# Shaping a nanobody against a CopY family repressor

The nanobody covered a mostly helical surface of its target, a CopY family transcriptional repressor. That surface offered two arginines, a mixed polar and hydrophobic patch beside them, and a cluster of phenylalanines. The binder's CDR3 loop reached across all three regions, while CDR2, with help from CDR1 and the framework, met the phenylalanines.

Target sequence: MSHIADRLTRREREIMNALFALGNRASAEEIRARLTSPPSDSSVRVMLARLEKKGCLKHQQDGLRYIYSATISPAAAKRTALQQFLQTFFGGSLRQMMTALVTEASWTDDELDALKAEIDRVRKERKKQS

Starting nanobody: QVQLVESGGGSVQAGGSLRLSCAASGSTFNIVATGWYRQAPGKQRELVAAIFSNGITDYADFVKGRFTISRDNAKNTVYLQMNSLKPEDTAVYYCKASEGEEGFFFGFDGYWGQGTQVTVSS

Here is the predicted structure of the unmutated complex.
Amino acid sequence: MSHIADRLTRREREIMNALFALGNRASAEEIRARLTSPPSDSSVRVMLARLEKKGCLKHQQDGLRYIYSATISPAAAKRTALQQFLQTFFGGSLRQMMTALVTEASWTDDELDALKAEIDRVRKERKKQS
Amino acid sequence: QVQLVESGGGSVQAGGSLRLSCAASGSTFNIVATGWYRQAPGKQRELVAAIFSNGITDYADFVKGRFTISRDNAKNTVYLQMNSLKPEDTAVYYCKASEGEEGFFFGFDGYWGQGTQVTVSS
């Protein structure tokens, strides 16, 4: 499933974030307890079923209850969110975003030197691949 | 929980200036960015400029240095200074305040103002 975050509602995102905050293993009750203005227990279970159908999480039986865990990596989720951030605030332009960040007046010289070194490292890696 | 009121729109000749204001009230603690968007008749709403809580700004390419976004934290107000206005800048201008979300799954849901009309005649 590509672009899973495009298909999640705000409440579904809240559930996924709660699951990660609980160490990627939690019962429906534990997840519900971390939601703002929590919905009913039955509503949370419906949303968990929807998220499972969407391929965002799975469950395992542990004693008398289900334990849920995410099936997508934090890295994949973060990548999707950064793409949405670029679209929302920088017109999808990575160059436009990086230009705005580099012109931030609070950078120290050490931080700018470190950024330049990282750019140089990426350029060297691209040459090795070509 | 956040209300936005835009003001400062109106009619102006090409080459003129306007300053738009977006006053925010309510529970603004979770707002991480405020942006100006515009929508001309028959067109999609498009980003004009954005300002983040840490002071970083961004502008659409069509702005080309003519507009400046700024914030007055004491008044909880974001401004768009629009100079050298052109007829193609005619649109309804909307303010949007975007909320932050914690964690790896986040969106930029937020609050929209009602819009203010800007009309630039040749």

Every structure and every effect on binding described here was predicted by computer, and none was measured. Residues are numbered sequentially along each chain, without an antibody numbering scheme.

## Round 1: Gly103→Ala

The mutation added a methyl group to Gly103, a residue in the binder's CDR3 that only grazed target Asn17. For Gly103→Ala, predicted binding was lower than for the starting design.

The variant could not be placed reliably on the target. So slight a contact explained little, but the loop may have needed a backbone shape that glycine adopts most easily.

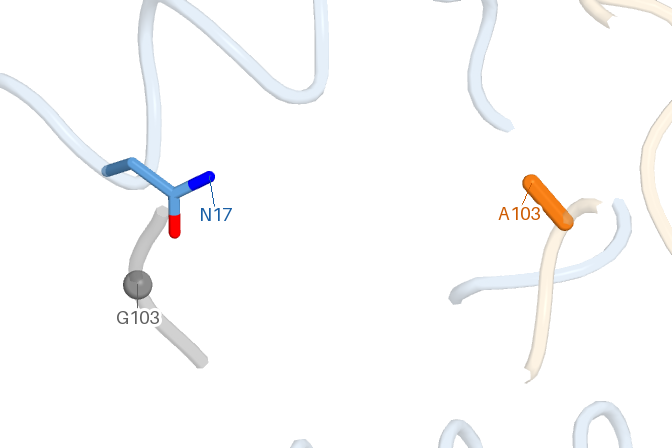
Gly103→Ala overlaid on the earlier pose near target Asn17, with the old residue gray, the new one orange and the target's residues blue. Here and below, any dashes link polar atoms that lie close in one sampled model; the text counts only contacts that most of the models share.

## Round 2: Phe108→Leu

Phe108, in CDR3, rested against target Phe85 and Phe89. Leucine kept the hydrophobic character without the ring. The prediction marked Phe108→Leu as probably a worse binder than the starting design.

No dependable binding geometry emerged. A smaller, branched side chain probably could not replace the broad contact between aromatic rings.

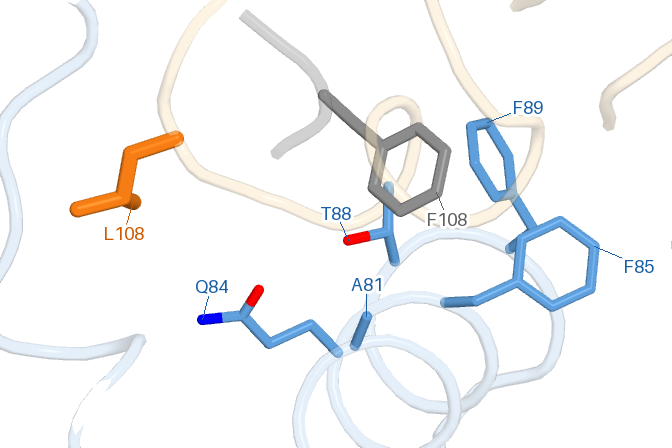
Phe108→Leu overlaid on the earlier pose, with target Phe85, Thr88 and Phe89.

## Round 3: Phe105→Thr

Phe105, in CDR3, nestled among target Arg13, Met16, Asn17, Phe20, Ile72 and Ala77, and its backbone hydrogen-bonded to Asn17. In the threonine mutant, modelled binding was diminished.

Its position on the target was uncertain. Small, polar threonine presumably left much of this largely hydrophobic pocket empty.

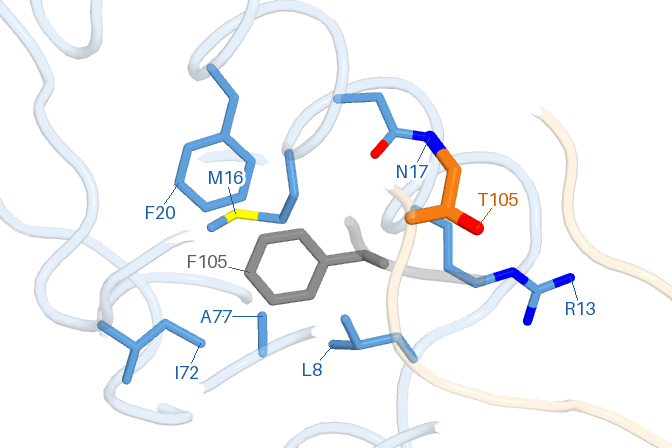
Phe105→Thr with target Arg13, Met16, Asn17, Phe20 and Ile72.

## Round 4: Phe105→Trp

The same phenylalanine, lying against target Met16, Phe20 and their neighbours, was exchanged for a larger aromatic residue. The computation for Phe105→Trp gave weaker binding than the starting design.

The new contacts could not be trusted. Aromatic character alone was evidently insufficient, perhaps because the double ring was too large for the pocket.

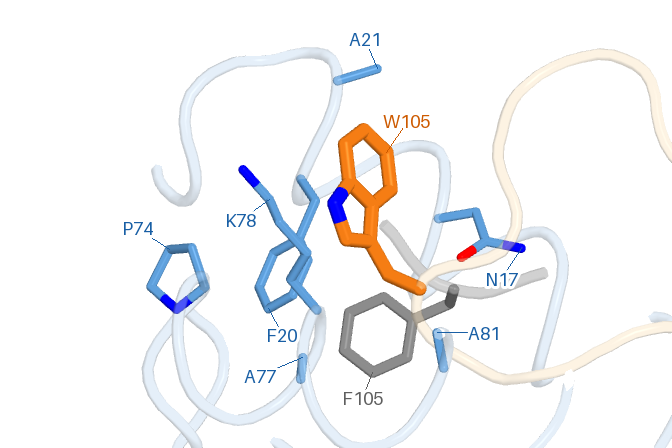
Phe105→Trp with target Asn17, Phe20, Pro74 and Ala77.

## Round 5: Ile56→Trp

Ile56, in CDR2, leaned on target Glu104, and tryptophan offered a much broader surface there. As I read the prediction, Ile56→Trp was a loss for binding.

The variant found no convincing placement, possibly because this part of the interface had no room for so bulky a ring. The starting design remained the best design so far.

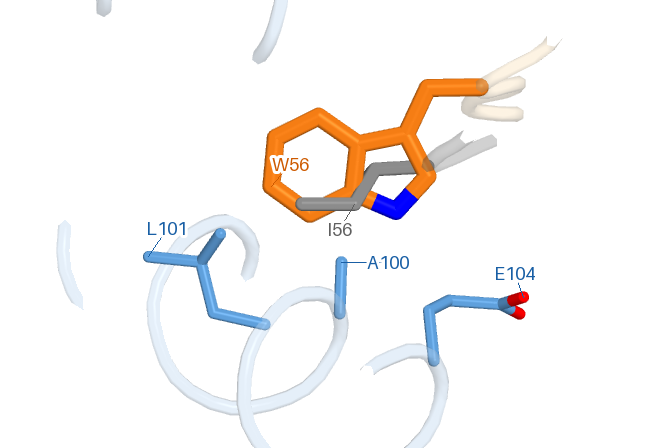
Ile56→Trp with target Ala100, Leu101 and Glu104.

## Round 6: Phe105→Leu

Leucine put a nonaromatic hydrophobic side chain where binder Phe105 had touched target Met16, Phe20, Ile72 and the rest of the pocket. Computationally, this binder compared unfavorably with the best design so far.

Its bound arrangement was unresolved. Taken with threonine and tryptophan, the result suggested that the pocket selected for shape as well as hydrophobicity.

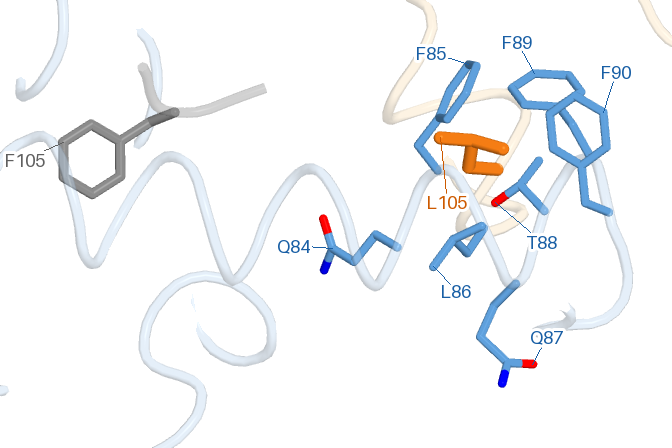
Phe105→Leu overlaid on the earlier pose, with target Phe85, Thr88, Phe89 and Phe90.

## Round 7: Asp58→Asn

Asp58, in CDR2, lay against target Phe90 and Gln96 and hydrogen-bonded to the latter. Asparagine kept the size and removed the charge. For Asp58→Asn, predicted binding was higher, and the variant became the best design so far.

Asn58 retained the Phe90 contact and the Gln96 hydrogen bond, and added a hydrogen bond to the backbone of target Phe89. Binder Leu47 also reached target Phe90, while the backbone of binder Tyr59 lost its bond to target Gln96. An amide can donate hydrogen bonds, which a carboxylate cannot, and is easier to bury beside aromatic rings. Either property could have helped.

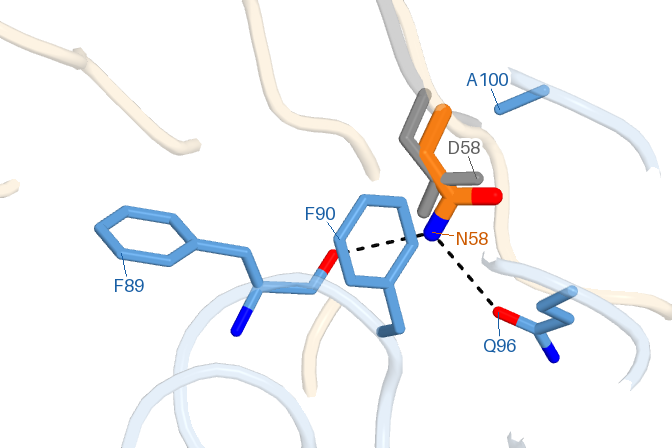
Asp58→Asn with target Phe89, Phe90, Gln96 and Ala100.

## Round 8: Glu101→Leu

Glu101, in CDR3, touched target Arg10 and formed salt bridges with both Arg10 and Arg13. The leucine variant was computed to be probably a much worse binder than the Asn58 design.

No reliable complex was obtained. Leucine cannot pair with arginine's positive charge, so the missing salt bridges were the likely cause.

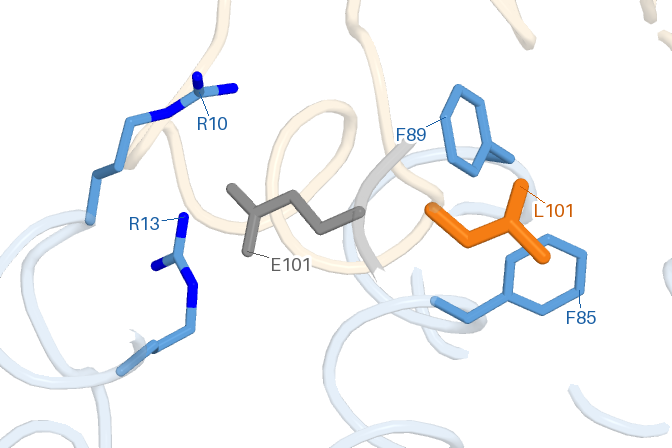
Glu101→Leu overlaid on the earlier pose, with target Arg10, Arg13, Phe85 and Phe89.

## Round 9: Ser98→Leu

Ser98, at the base of CDR3, sat against target Phe89, and leucine offered that ring a larger hydrophobic partner. In this mutant, predicted binding was greatly diminished.

The binder could not be positioned with confidence. Binder Ala33, Leu47 and Phe108 already surrounded the same ring, so leucine may have overcrowded the space.

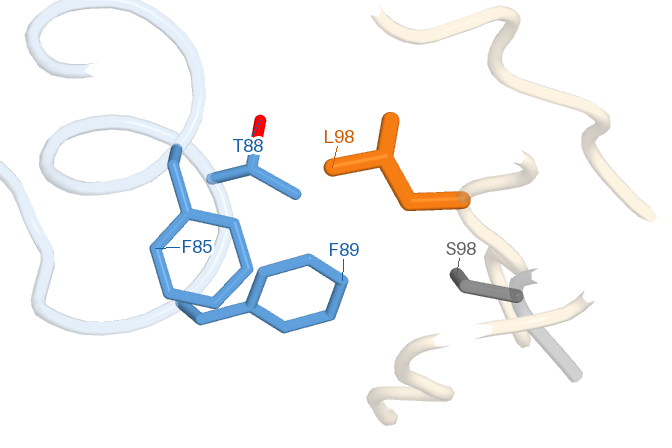
Ser98→Leu with target Phe85, Thr88 and Phe89.

## Round 10: Phe106→Val

Phe106, in CDR3, contacted target Ala81, and valine made it smaller and branched near the backbone. The computation for Phe106→Val gave tighter binding, and the mutation was carried forward with Asn58.

Val106 still touched target Ala81, and neighbouring binder Phe104 gained contacts with target Ala77 and Lys78. Removing the ring may have let the loop settle more closely against that helix.

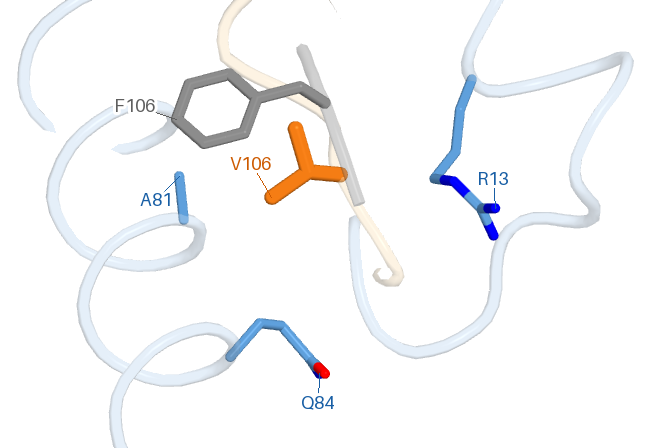
Phe106→Val with target Arg13, Ala81 and Gln84.

## Round 11: Phe105→Glu

Binder Phe105 now reached target Ala5 and Leu8 as well as its earlier partners. Glutamate put a negative charge near one of those partners, target Arg13. On my reading of the prediction, Phe105→Glu was a large loss for binding.

There was no trustworthy geometry to inspect. Losing the ring and burying a charge among hydrophobic residues probably outweighed any attraction to the arginine.

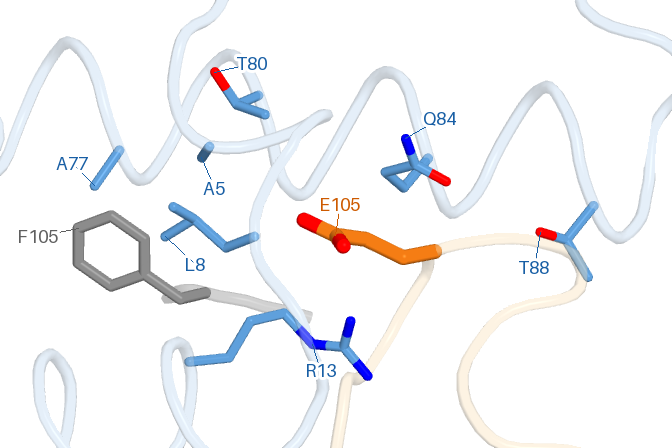
Phe105→Glu overlaid on the earlier pose, with target Ala5, Leu8, Arg13 and Ala77.

## Round 12: Ile56→Asn

Ile56 in CDR2, still against target Glu104, became a polar residue of similar size. Computationally, this binder bound comparably to the best design so far, and the mutation was not kept.

Asn56 maintained the contact, although binder Thr57 lost a hydrogen bond to target Glu104. Given the tryptophan result, modest size seemed to matter more here than hydrophobicity.

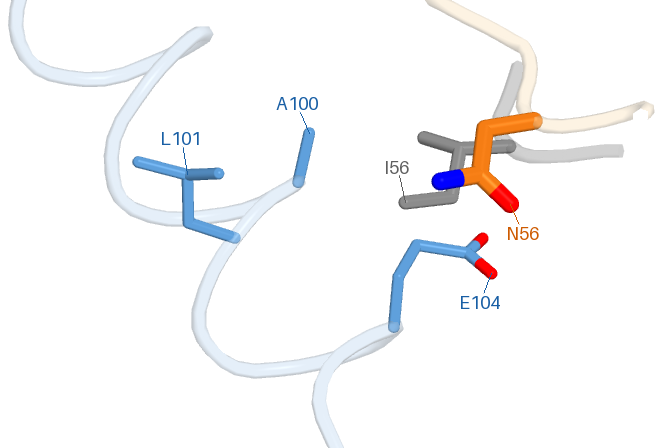
Ile56→Asn with target Ala100, Leu101 and Glu104.

## Round 13: Ala50→Pro

Ala50, in CDR2, only brushed target Phe89. Proline added a compact ring and restricted the backbone. For Ala50→Pro, expected binding was higher, and Pro50 joined Asn58 and Val106 in the best design so far.

Pro50 made full contact with target Phe89, and binder Val106 reached target Gln84. Meanwhile, binder Leu47 parted from target Phe90, and binder Phe104 from target Phe20. Proline plausibly filled a small gap beside the Phe89 ring, though its rigidity may also have contributed.

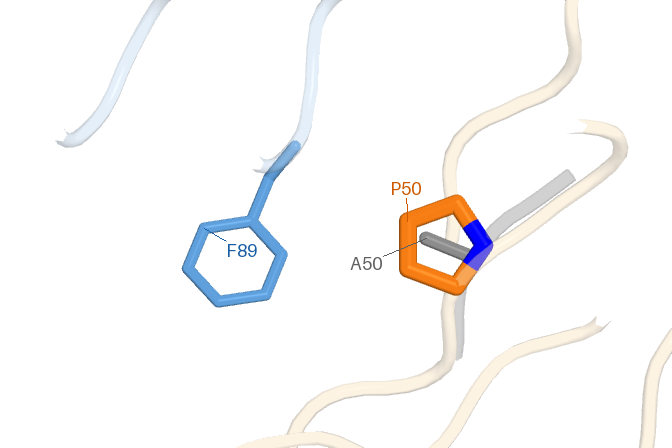
Ala50→Pro with target Phe89.

## Round 14: Phe105→Met

Flexible, hydrophobic methionine replaced binder Phe105 in the pocket formed by target Arg13, Met16, Asn17, Phe20, Ile72 and Ala77. The prediction marked Phe105→Met as probably a far worse binder.

Met105 kept the backbone hydrogen bond to target Asn17 and touched target Leu8, Arg13, Met16 and Ala77, but no longer packed against Asn17, Phe20 or Ile72. Binder Val106 also lost target Gln84. A slender chain apparently could not fill the pocket as the flat ring had.

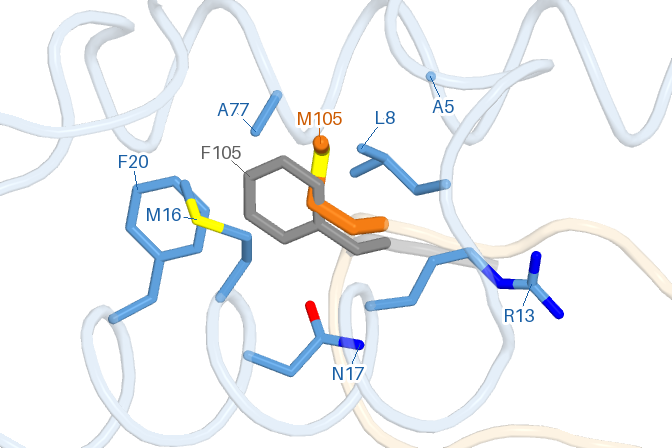
Phe105→Met with target Leu8, Arg13, Met16, Asn17 and Phe20.

## Round 15: Gly103→Glu

Gly103 in CDR3, still in marginal contact with target Asn17, received a charged side chain. In the glutamate mutant, modelled binding was sharply diminished.

Its placement was too uncertain to reveal contacts. Since alanine had also lost ground, the loop probably needed glycine's backbone freedom or its lack of a side chain.

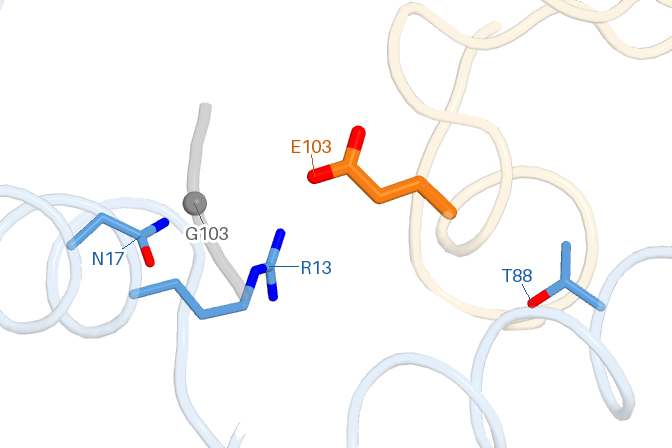
Gly103→Glu overlaid on the earlier pose, with target Arg13, Asn17 and Thr88.

## Round 16: Gly107→Arg

Gly107, in CDR3, lightly touched target Arg13, Gln84 and Thr88. Arginine introduced a long, positive side chain. Computed binding for Gly107→Arg was essentially unaltered, and glycine was retained.

Arg107 lay against target Ala5, Asp6 and Arg13 and formed a salt bridge with Asp6. Repulsion from the nearby Arg13 may have cancelled that benefit.

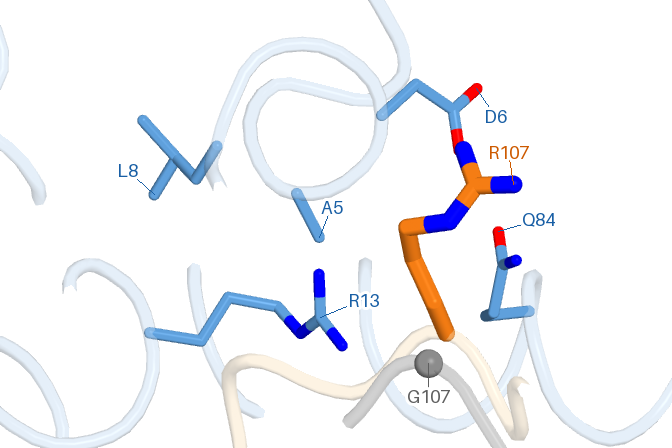
Gly107→Arg with target Ala5, Asp6 and Arg13.

## What this target wanted from a binder

The best design overall carried Ala50→Pro + Asp58→Asn + Phe106→Val. It was predicted to bind far better than the starting nanobody, with moderate confidence in the modelled interface.

Final sequence: QVQLVESGGGSVQAGGSLRLSCAASGSTFNIVATGWYRQAPGKQRELVAPIFSNGITNYADFVKGRFTISRDNAKNTVYLQMNSLKPEDTAVYYCKASEGEEGFFVGFDGYWGQGTQVTVSS

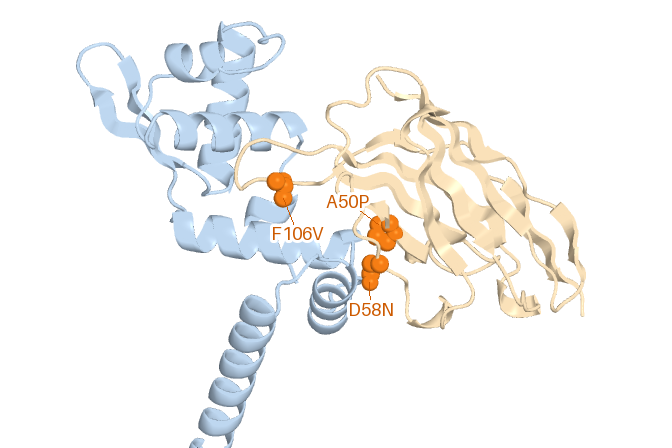
The final complex, with the target pale blue, the binder pale orange and the side chains changed from the start as orange spheres.

In the binder's CDR3, the predictions favored phenylalanine at 105 for the pocket around target Met16, Phe20 and Ile72, and another at 108 against target Phe85 and Phe89. They also favored glycine at 103, compact valine at 106 and glutamate at 101 facing the target's arginines. Binder Glu99 and Asp109 formed salt bridges there too, but were never varied.

Around target Phe89 and Phe90, the predictions favored small, closely fitting binder residues: proline at 50, serine at 98 and a neutral hydrogen bond donor, asparagine, at 58. Binder position 56 tolerated asparagine, and 107 tolerated arginine, without gain. The predictions argued against bulky replacements at 56 or 98, a side chain at 103, removal of the charge at 101, and every tested departure from phenylalanine at 105 or 108.